Designing a nanobody against thioredoxin from Rubinisphaera brasiliensis

The starting design is a nanobody of 116 residues, modelled against thioredoxin from Rubinisphaera brasiliensis, a small redox protein.

Target sequence: MAVKHANDSTFSQAVLQSNVPVLVDFHADWCPPCRMMDSTVNEIADELGPNADVVKVNVDDAQETAASYGIRSIPTFAVVHNGQVQTQLTGVVPKDQLLTELQRFTTM

Starting nanobody: EVQLVESGGGQVETGGSLRLSCQASGSTSLILMYAWFRQRPGKEREFVATIEVSDGSTTYGSSVKGRFTISRDNAKSTVYLQMNSLKPEDTAVYYCYAVTEYYVSWGQGTQVTVSS

Modelled complex:
């Protein structure tokens, strides 16, 4: 399944109104550590298929959203379930850790 | 994690000078490089200056080269941006950035306003 993208105008629909858990990847083009995570988030999206969504949020296109969640370091990963942030992890994070946090909320 | 707090912004006339400060705290030993970025009204964030922690090398954006100087005080975990010969187009929110191996952090920014 392809990784989705959201900005300030689409964040609520893509993330808060989702009926599955969402892994949110806050990132920016000027962030080298962010790029290190690209293959990992793609693999997670493929492995979980319809049971979760992966949504990338570029903080330059989503400044109000990033501010509202206190994002001042990137990459930052948030697991959102039923419109609520359940976990927030900063920096380059191992794939298994992201999967563990996200799968707390999948039906599988 | 690294926290950054900028200070020193304010209003100044064209041709004037300001010195911005950025105090780093937390895991400051992880920082490889500091940077200043700015966001002018209605524009994208743009690069201003960098300083490497290891050797003190600096780089500058073309619009500020020769007028701005980045420096740091290693003992205080503080980075400075000396801004001279200020112009109205330098009006922006200035952000301090810290780059580590695992993440990039930034502060809340400080407003600089250069009046005609």
């Amino acid at each position: 399944m392809a990784v989705k993208h959201a900005n300030d105008s689409t964040f609520s629909q893509a993330v808060l109104q989702s009926n599955v858990p969402v892994l949110v990847d806050f990132h920016a083009d000027w962030c080298p550590p962010c790029r290190m995570m690209d293959s990992t988030v793609n693999e997670i999206a493929d492995e979980l298929g319809p049971n979760a969504d992966v949504v990338k949020v570029n903080v330059d296109d989503a400044q109000e959203t990033a501010a509202s969640y206190g994002i001042r370091s990137i990459p930052t990963f948030a697991v959102v379930h039923n419109g609520q942030v359940q976990t927030q992890l900063t920096g380059v994070v191992p794939k298994d850790q992201l999967l563990t946090e996200l799968q707390r909320f999948t039906t599988m | 994690e690294v926290q950054l707090v900028e200070s020193g912004g304010g209003q100044v006339e064209t041709g004037g000078s300001l010195r911005l400060s950025c105090q780093a705290s937390g895991s400051t030993s992880l920082i490889l490089m500091y940077a200043w970025f700015r966001q002018r009204p209605g524009k994208e964030r743009e690069f201003v200056a960098t300083i490497e922690v290891s050797d003190g090398s600096t780089t500058y954006g073309s619009s500020v080269k020769g007028r701005f100087t980045i420096s740091r005080d290693n003992a205080k975990s503080t980075v400075y941006l000396q801004m001279n010969s200020l112009k109205p187009e330098d009006t922006a929110v200035y952000y301090c950035y810290a780059v580590t191996e695992y993440y990039v952090s930034w502060g809340q920014g400080t407003q600089v306003t250069v009046s005609s």

Residues are numbered sequentially along each chain, not by an antibody scheme. All structures and outcomes here are predictions from a model, and none has been checked by experiment.

The nanobody lays its third binding loop, CDR3, and the adjoining framework against the target's surface loops. In CDR3, the backbones of Y102 and V104 hydrogen-bond to those of target V92 and I74. Framework W106 pairs its backbone with target R72 and lies against target W30 and I71 through I74. Binder E1 hydrogen-bonds to target S73 and T90, and binder Q108 rests on target R72.

Each round makes replacements in the nanobody, working from the best design so far, called the template, and is judged against that template.

1. The replacement is E101→G, in CDR3, where the glutamate only grazes target P33 and M36. Predicted affinity is far lower, and the model cannot place the variant reliably. So slight a contact hardly explains this; glycine may instead make the loop too flexible.

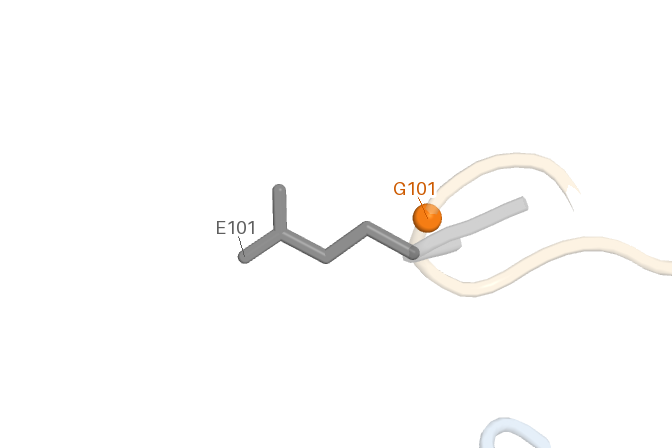
E101→G laid onto the template's pose, with old side chains gray, new ones orange and target residues blue in these close-ups, though no target residue is near enough to appear here. Each close-up shows one of several predicted models, with close polar atoms joined by dashes; the description keeps to bonds found in a majority of the models.

2. This round combines L32→I and M33→K, at CDR1 positions without steady target contact, with E101→D at the glutamate skimming target P33 and M36. Predicted binding is essentially unchanged, and the template stays. The CDR1 residues still make no lasting contact, while D101 brushes target P33, M36 and V92. Aspartate keeps the charge and, unlike glycine, probably keeps the backbone restrained.

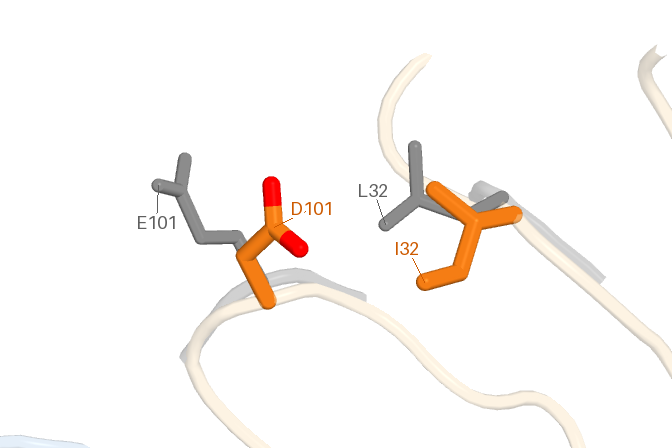
E101→D and L32→I, with no target residue close enough to draw.

3. Next come Y102→R, Y103→S and S105→D, all in CDR3. Y102 pairs its backbone with target V92, Y103 leans on target G91, and S105 hydrogen-bonds to target S73. The variant scores far below the template and has no dependable pose. Trading both rings for polar groups may unsettle the loop, but the individual effects cannot be separated.

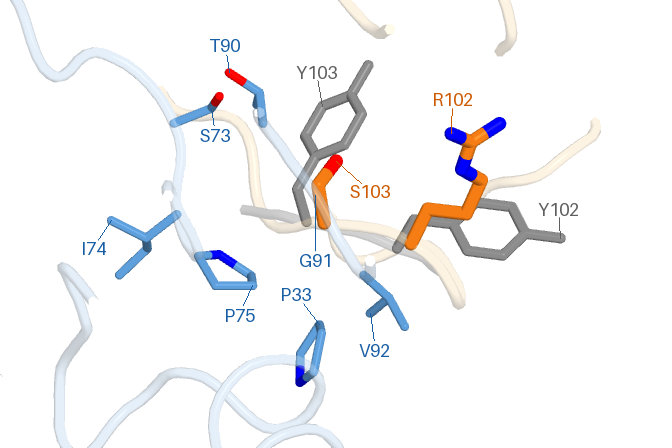
Y102→R and Y103→S near target P33, S73, G91 and V92.

4. V104→M changes the valine that nestles against target W30, C31 and P33 while its backbone bonds to target I74. By the model, this variant is much less likely to bind, and its placement is uncertain. Methionine is also hydrophobic but is longer and unbranched, so the site probably selects for shape as well as greasiness.

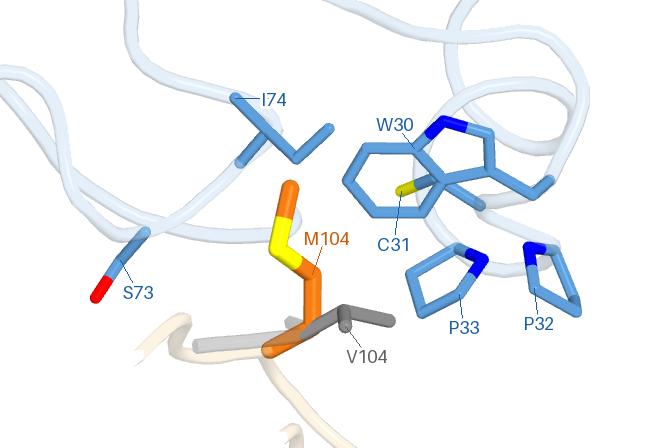
V104→M on the template's pose, beside target W30, C31, P33 and I74.

5. V104→M is now joined by Y102→M and S105→Q, altering the residues bonded to target I74, V92 and S73, respectively. Predicted binding is greatly reduced, with no convincing arrangement of the complex. M104 alone suffices for such a loss, so the round says little about its companions.

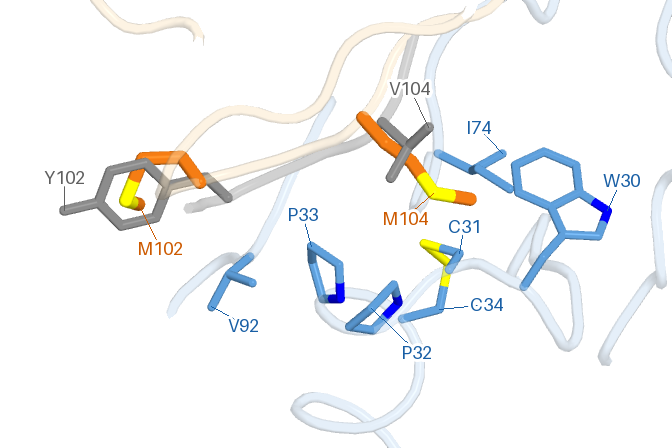
V104→M and Y102→M on the template's pose, near target W30, P33, I74 and V92.

6. V104→W puts the largest side chain where valine meets target W30, C31 and P33. The result scores far below the template, and the model settles on no binding mode. A rigid double ring probably cannot fit while the backbone stays within bonding distance of target I74.

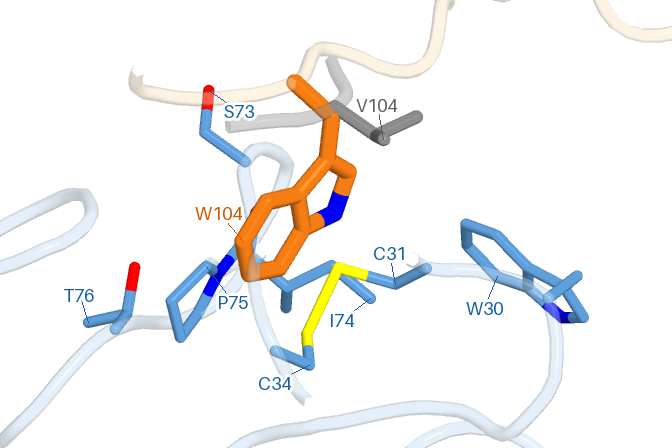
V104→W on the template's pose, among target W30, C31, C34, I74 and P75.

7. The replacements are Y97→L, V104→F and S105→R. CDR3 residues Y97 and V104 both lie against target W30, and S105 bonds to target S73. Predicted affinity is much lower, and no reliable pose emerges. Crowding by F104 would agree with the earlier rounds, although the other replacements may contribute.

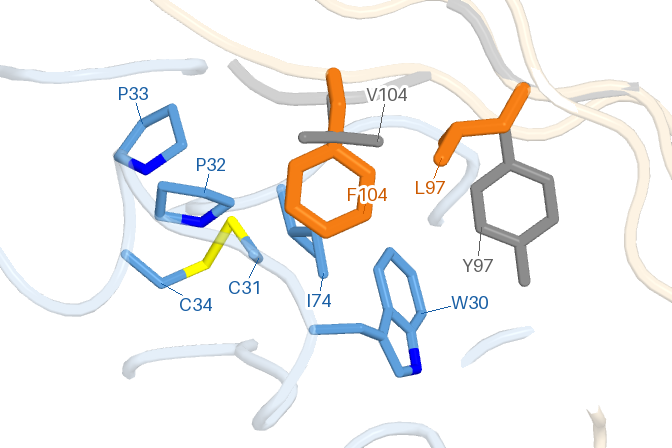
V104→F and Y97→L on the template's pose, near target W30, C31, P33 and I74.

8. V104→R introduces a positive charge at the valine's contact with target W30, C31 and P33. The model finds the variant far less likely to bind and cannot position it with confidence. Arginine is long and costly to strip of water, so both size and charge probably suit this nonpolar spot poorly.

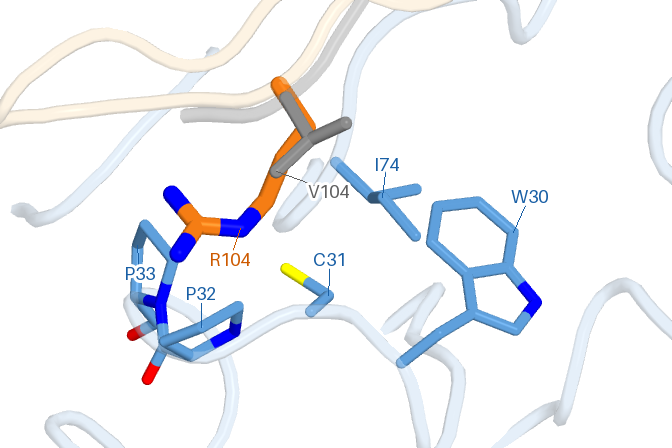
V104→R on the template's pose, beside target W30, C31, P32, P33 and I74.

9. T100→S removes a methyl group from a CDR3 residue that just reaches target P33. Predicted binding is sharply reduced, and the pose becomes uncertain. The contacts do not explain this. Threonine's branched side chain may help hold the loop in shape.

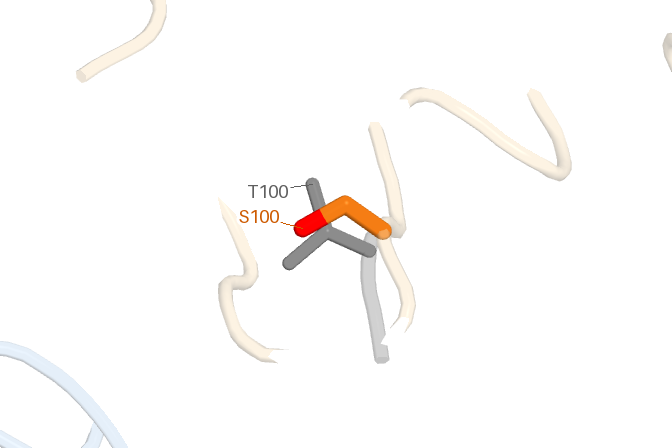
T100→S on the template's pose, with no target residue within drawing range.

10. Y97→K, Y103→F and S105→N alter the residues that meet target W30, G91 and S73, respectively. This combination scores far below the template, with no trustworthy placement. Lysine may be a poor neighbor for target W30, or asparagine may fit badly by target S73, but neither is tested alone.

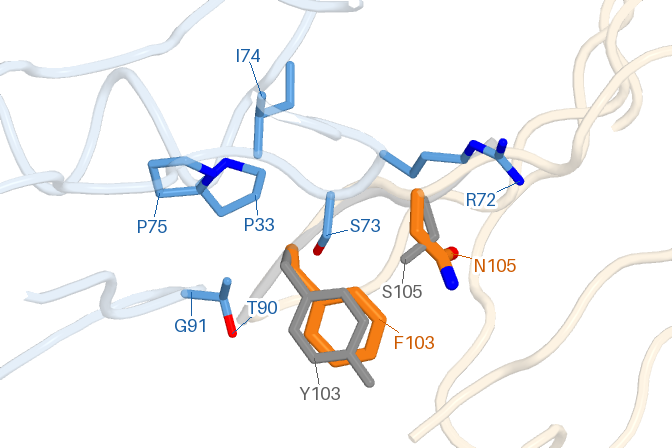
Y103→F and S105→N near target R72, S73, I74 and G91.

11. This round tries Y97→D, Y102→V and V104→T. Y97 rests on target W30, Y102 bonds to target V92, and V104 touches target W30, C31 and P33 while bonding to target I74. Predicted affinity is lower, so the template stays.

Both backbone pairings survive, and V102 lies against target V92. T104 keeps its contact with target W30 but loses C31 and P33, and D97 only skims W30. Framework F37 and R45 now touch target W30, while binder E44 comes near the like charge of target D61. Threonine's valine-like shape may preserve the pose, with weaker nonpolar contact and charge repulsion as possible costs.

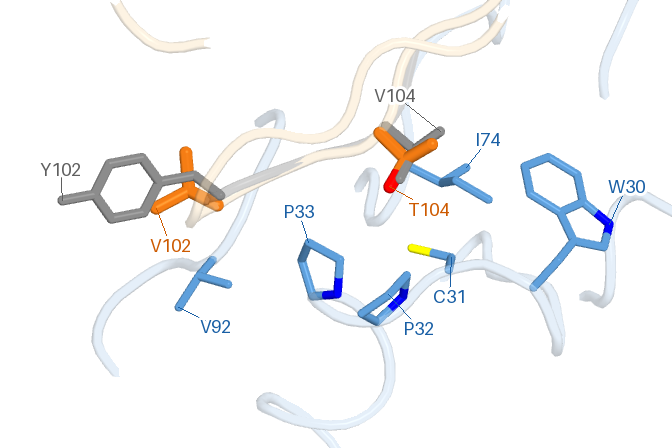
V104→T and Y102→V beside target W30, C31, P33, I74 and V92.

12. V99→E changes a CDR3 residue that has no steady contact with the target. Predicted binding is improved, and this variant becomes the template. E99 now rests against target P32. The likely reason is reach: glutamate's longer carbon chain can meet a proline ring that valine falls short of.

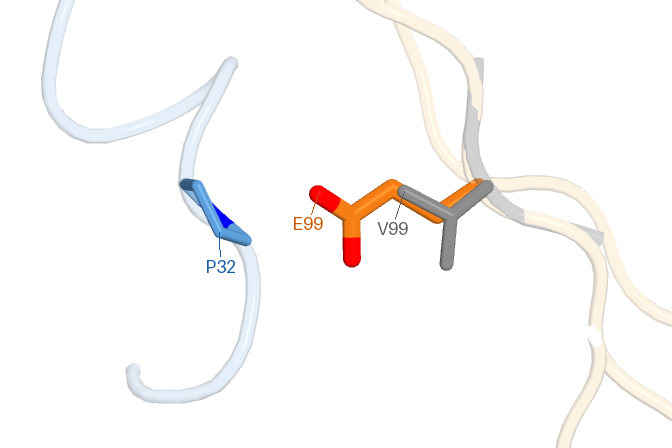
V99→E beside target P32.

13. Y103→M replaces a tyrosine that, in the new template, lightly brushes target P33, S73, I74, P75 and G91. Predicted affinity is about the same, and the tyrosine is kept. M103 settles against target T90 and G91, while binder E1 loses its hydrogen bond to target S73. Gain and loss may cancel, and the ring appears dispensable.

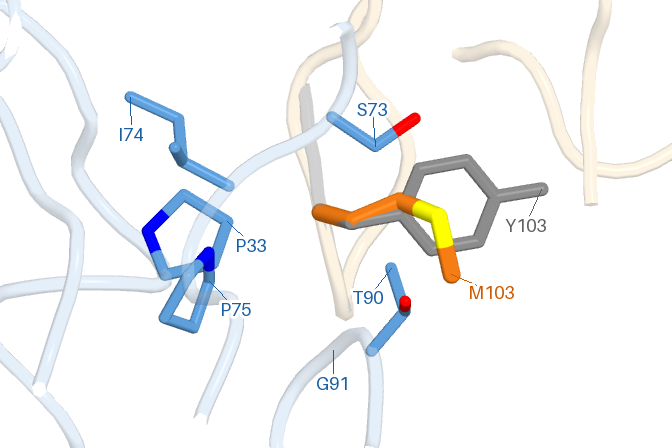
Y103→M near target P33, S73, P75, T90 and G91.

14. The replacements are E101→D, Y102→F and Y103→P. E101 grazes target P33 and M36, Y102 both bonds to and touches target V92, and Y103 skims the surface around target G91. The variant is much less likely to bind, by the model, and lacks a reliable pose. D101 was tolerated earlier and F102 is conservative, so suspicion falls on proline, which could distort the backbone between the pairings with target V92 and I74.

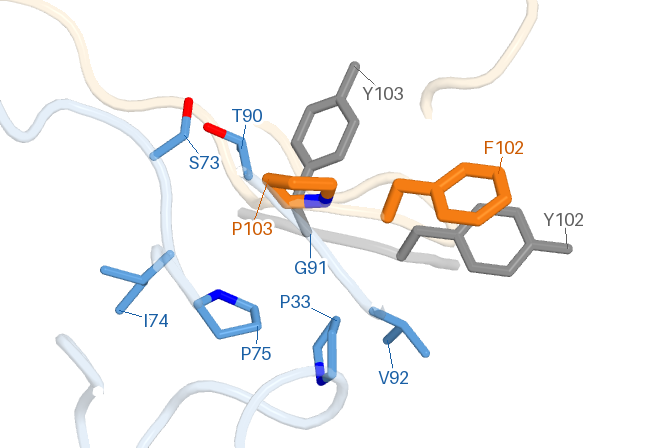
Y102→F and Y103→P on the template's pose, near target P33, I74, G91 and V92.

15. Y97→R, Y102→F and Y103→R replace the tyrosines that lie by target W30, V92 and G91, respectively. Predicted affinity is far lower, and the model offers no firm placement. Added positive charges may sit badly on this largely nonpolar surface, though no single replacement can be blamed.

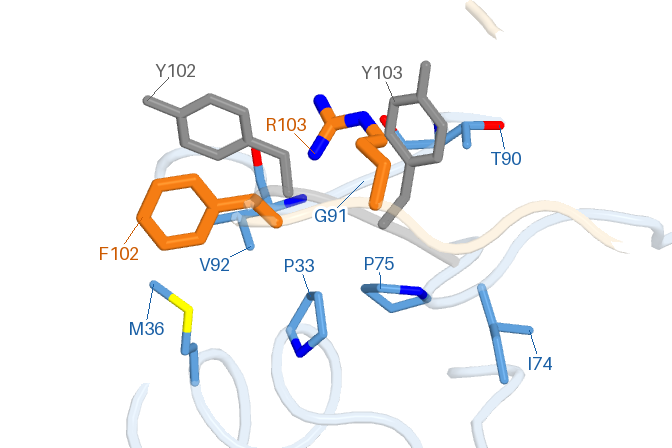
Y102→F and Y103→R on the template's pose, near target P33, M36, G91 and V92.

16. Y102→H puts a smaller, more polar ring at the position that bonds to and touches target V92. The variant scores about level with the template, which is retained. H102 preserves both interactions. Because the hydrogen bond runs between backbones, it probably does not require a particular side chain.

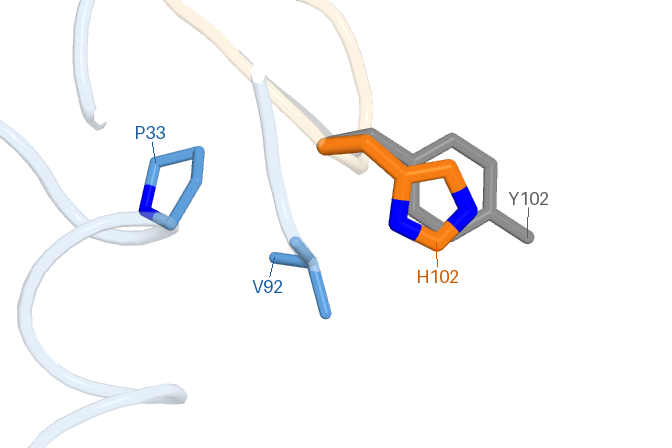
Y102→H beside target P33 and V92.

17. Here Y97→W, Y103→F and S105→D are combined. Y97 leans on target W30, Y103 has only glancing contacts, and S105 hydrogen-bonds to target S73. Predicted binding is greatly reduced.

W97 hardly reaches target W30, F103 keeps the same light contacts, and D105 both bonds to and presses against target S73. Binder R45 gains a salt bridge with target D60, while binder E1 loses its bond to target S73. These shifts do not clearly account for so large a drop.

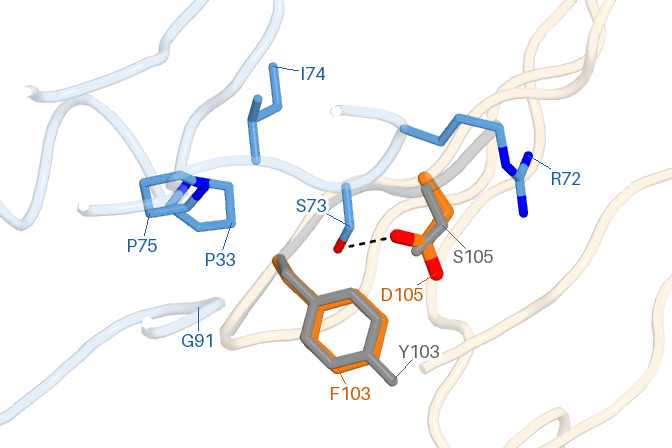
Y103→F and S105→D near target R72, S73, I74 and G91.

18. Y97→I, E99→M and Y102→W change the residues lying against target W30, P32 and V92, respectively. Predicted affinity is higher, and all three replacements are carried forward.

I97 has no steady target contact, M99 stays against target P32, and W102 keeps both the backbone bond and the contact with target V92. Framework R45 forms a salt bridge with target D60. Methionine and tryptophan plausibly suit their nonpolar partners, but no replacement can be credited alone. The salt bridge is not sufficient either, since it also appears in round 17.

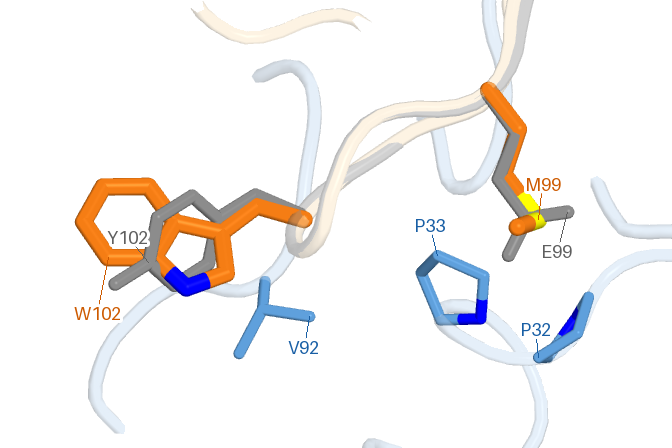
Y102→W and E99→M beside target P32, P33 and V92.

The best design overall is that of round 18, which differs from the start by Y97→I, V99→M and Y102→W. It scores far above the starting nanobody, and its predicted interface is confident.

Final nanobody: EVQLVESGGGQVETGGSLRLSCQASGSTSLILMYAWFRQRPGKEREFVATIEVSDGSTTYGSSVKGRFTISRDNAKSTVYLQMNSLKPEDTAVYYCIAMTEWYVSWGQGTQVTVSS

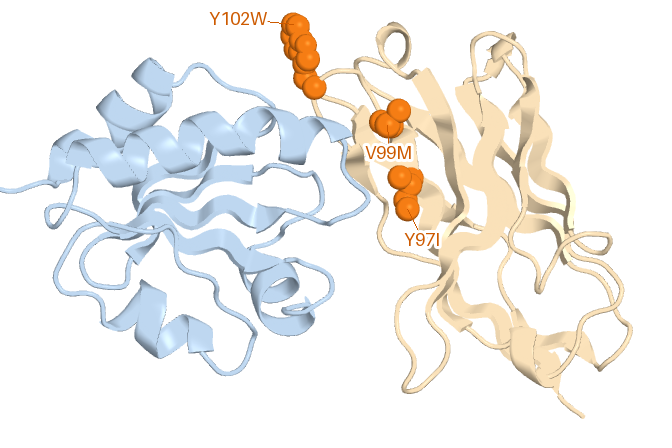
The final complex, with the target pale blue, the nanobody pale orange and the side chains that differ from the start as orange spheres.

For this target, the predictions favor a binder whose backbone pairs with target V92, I74 and R72 through positions 102, 104 and 106. Position 104 is best served by a small, branched, nonpolar valine against target W30, C31 and P33. Tryptophan at 106 covers target W30 and I71 through I74, although it is never varied. Position 99 favors a side chain long enough to reach target P32, such as glutamate or methionine. Position 102 accepts tyrosine, histidine or tryptophan against target V92, and position 97 need not touch the target.

Around this core, binder S105 and E1 hydrogen-bond to target S73, binder Q39 bonds to target Q63, and binder R45 pairs with target D60. Serine is the cautious choice at 105, since every alternative comes in a combination with much lower predicted affinity. The predictions argue most clearly against larger side chains at 104, glycine at 101 and serine at 100, and more tentatively against proline at 103 or added positive charge in CDR3.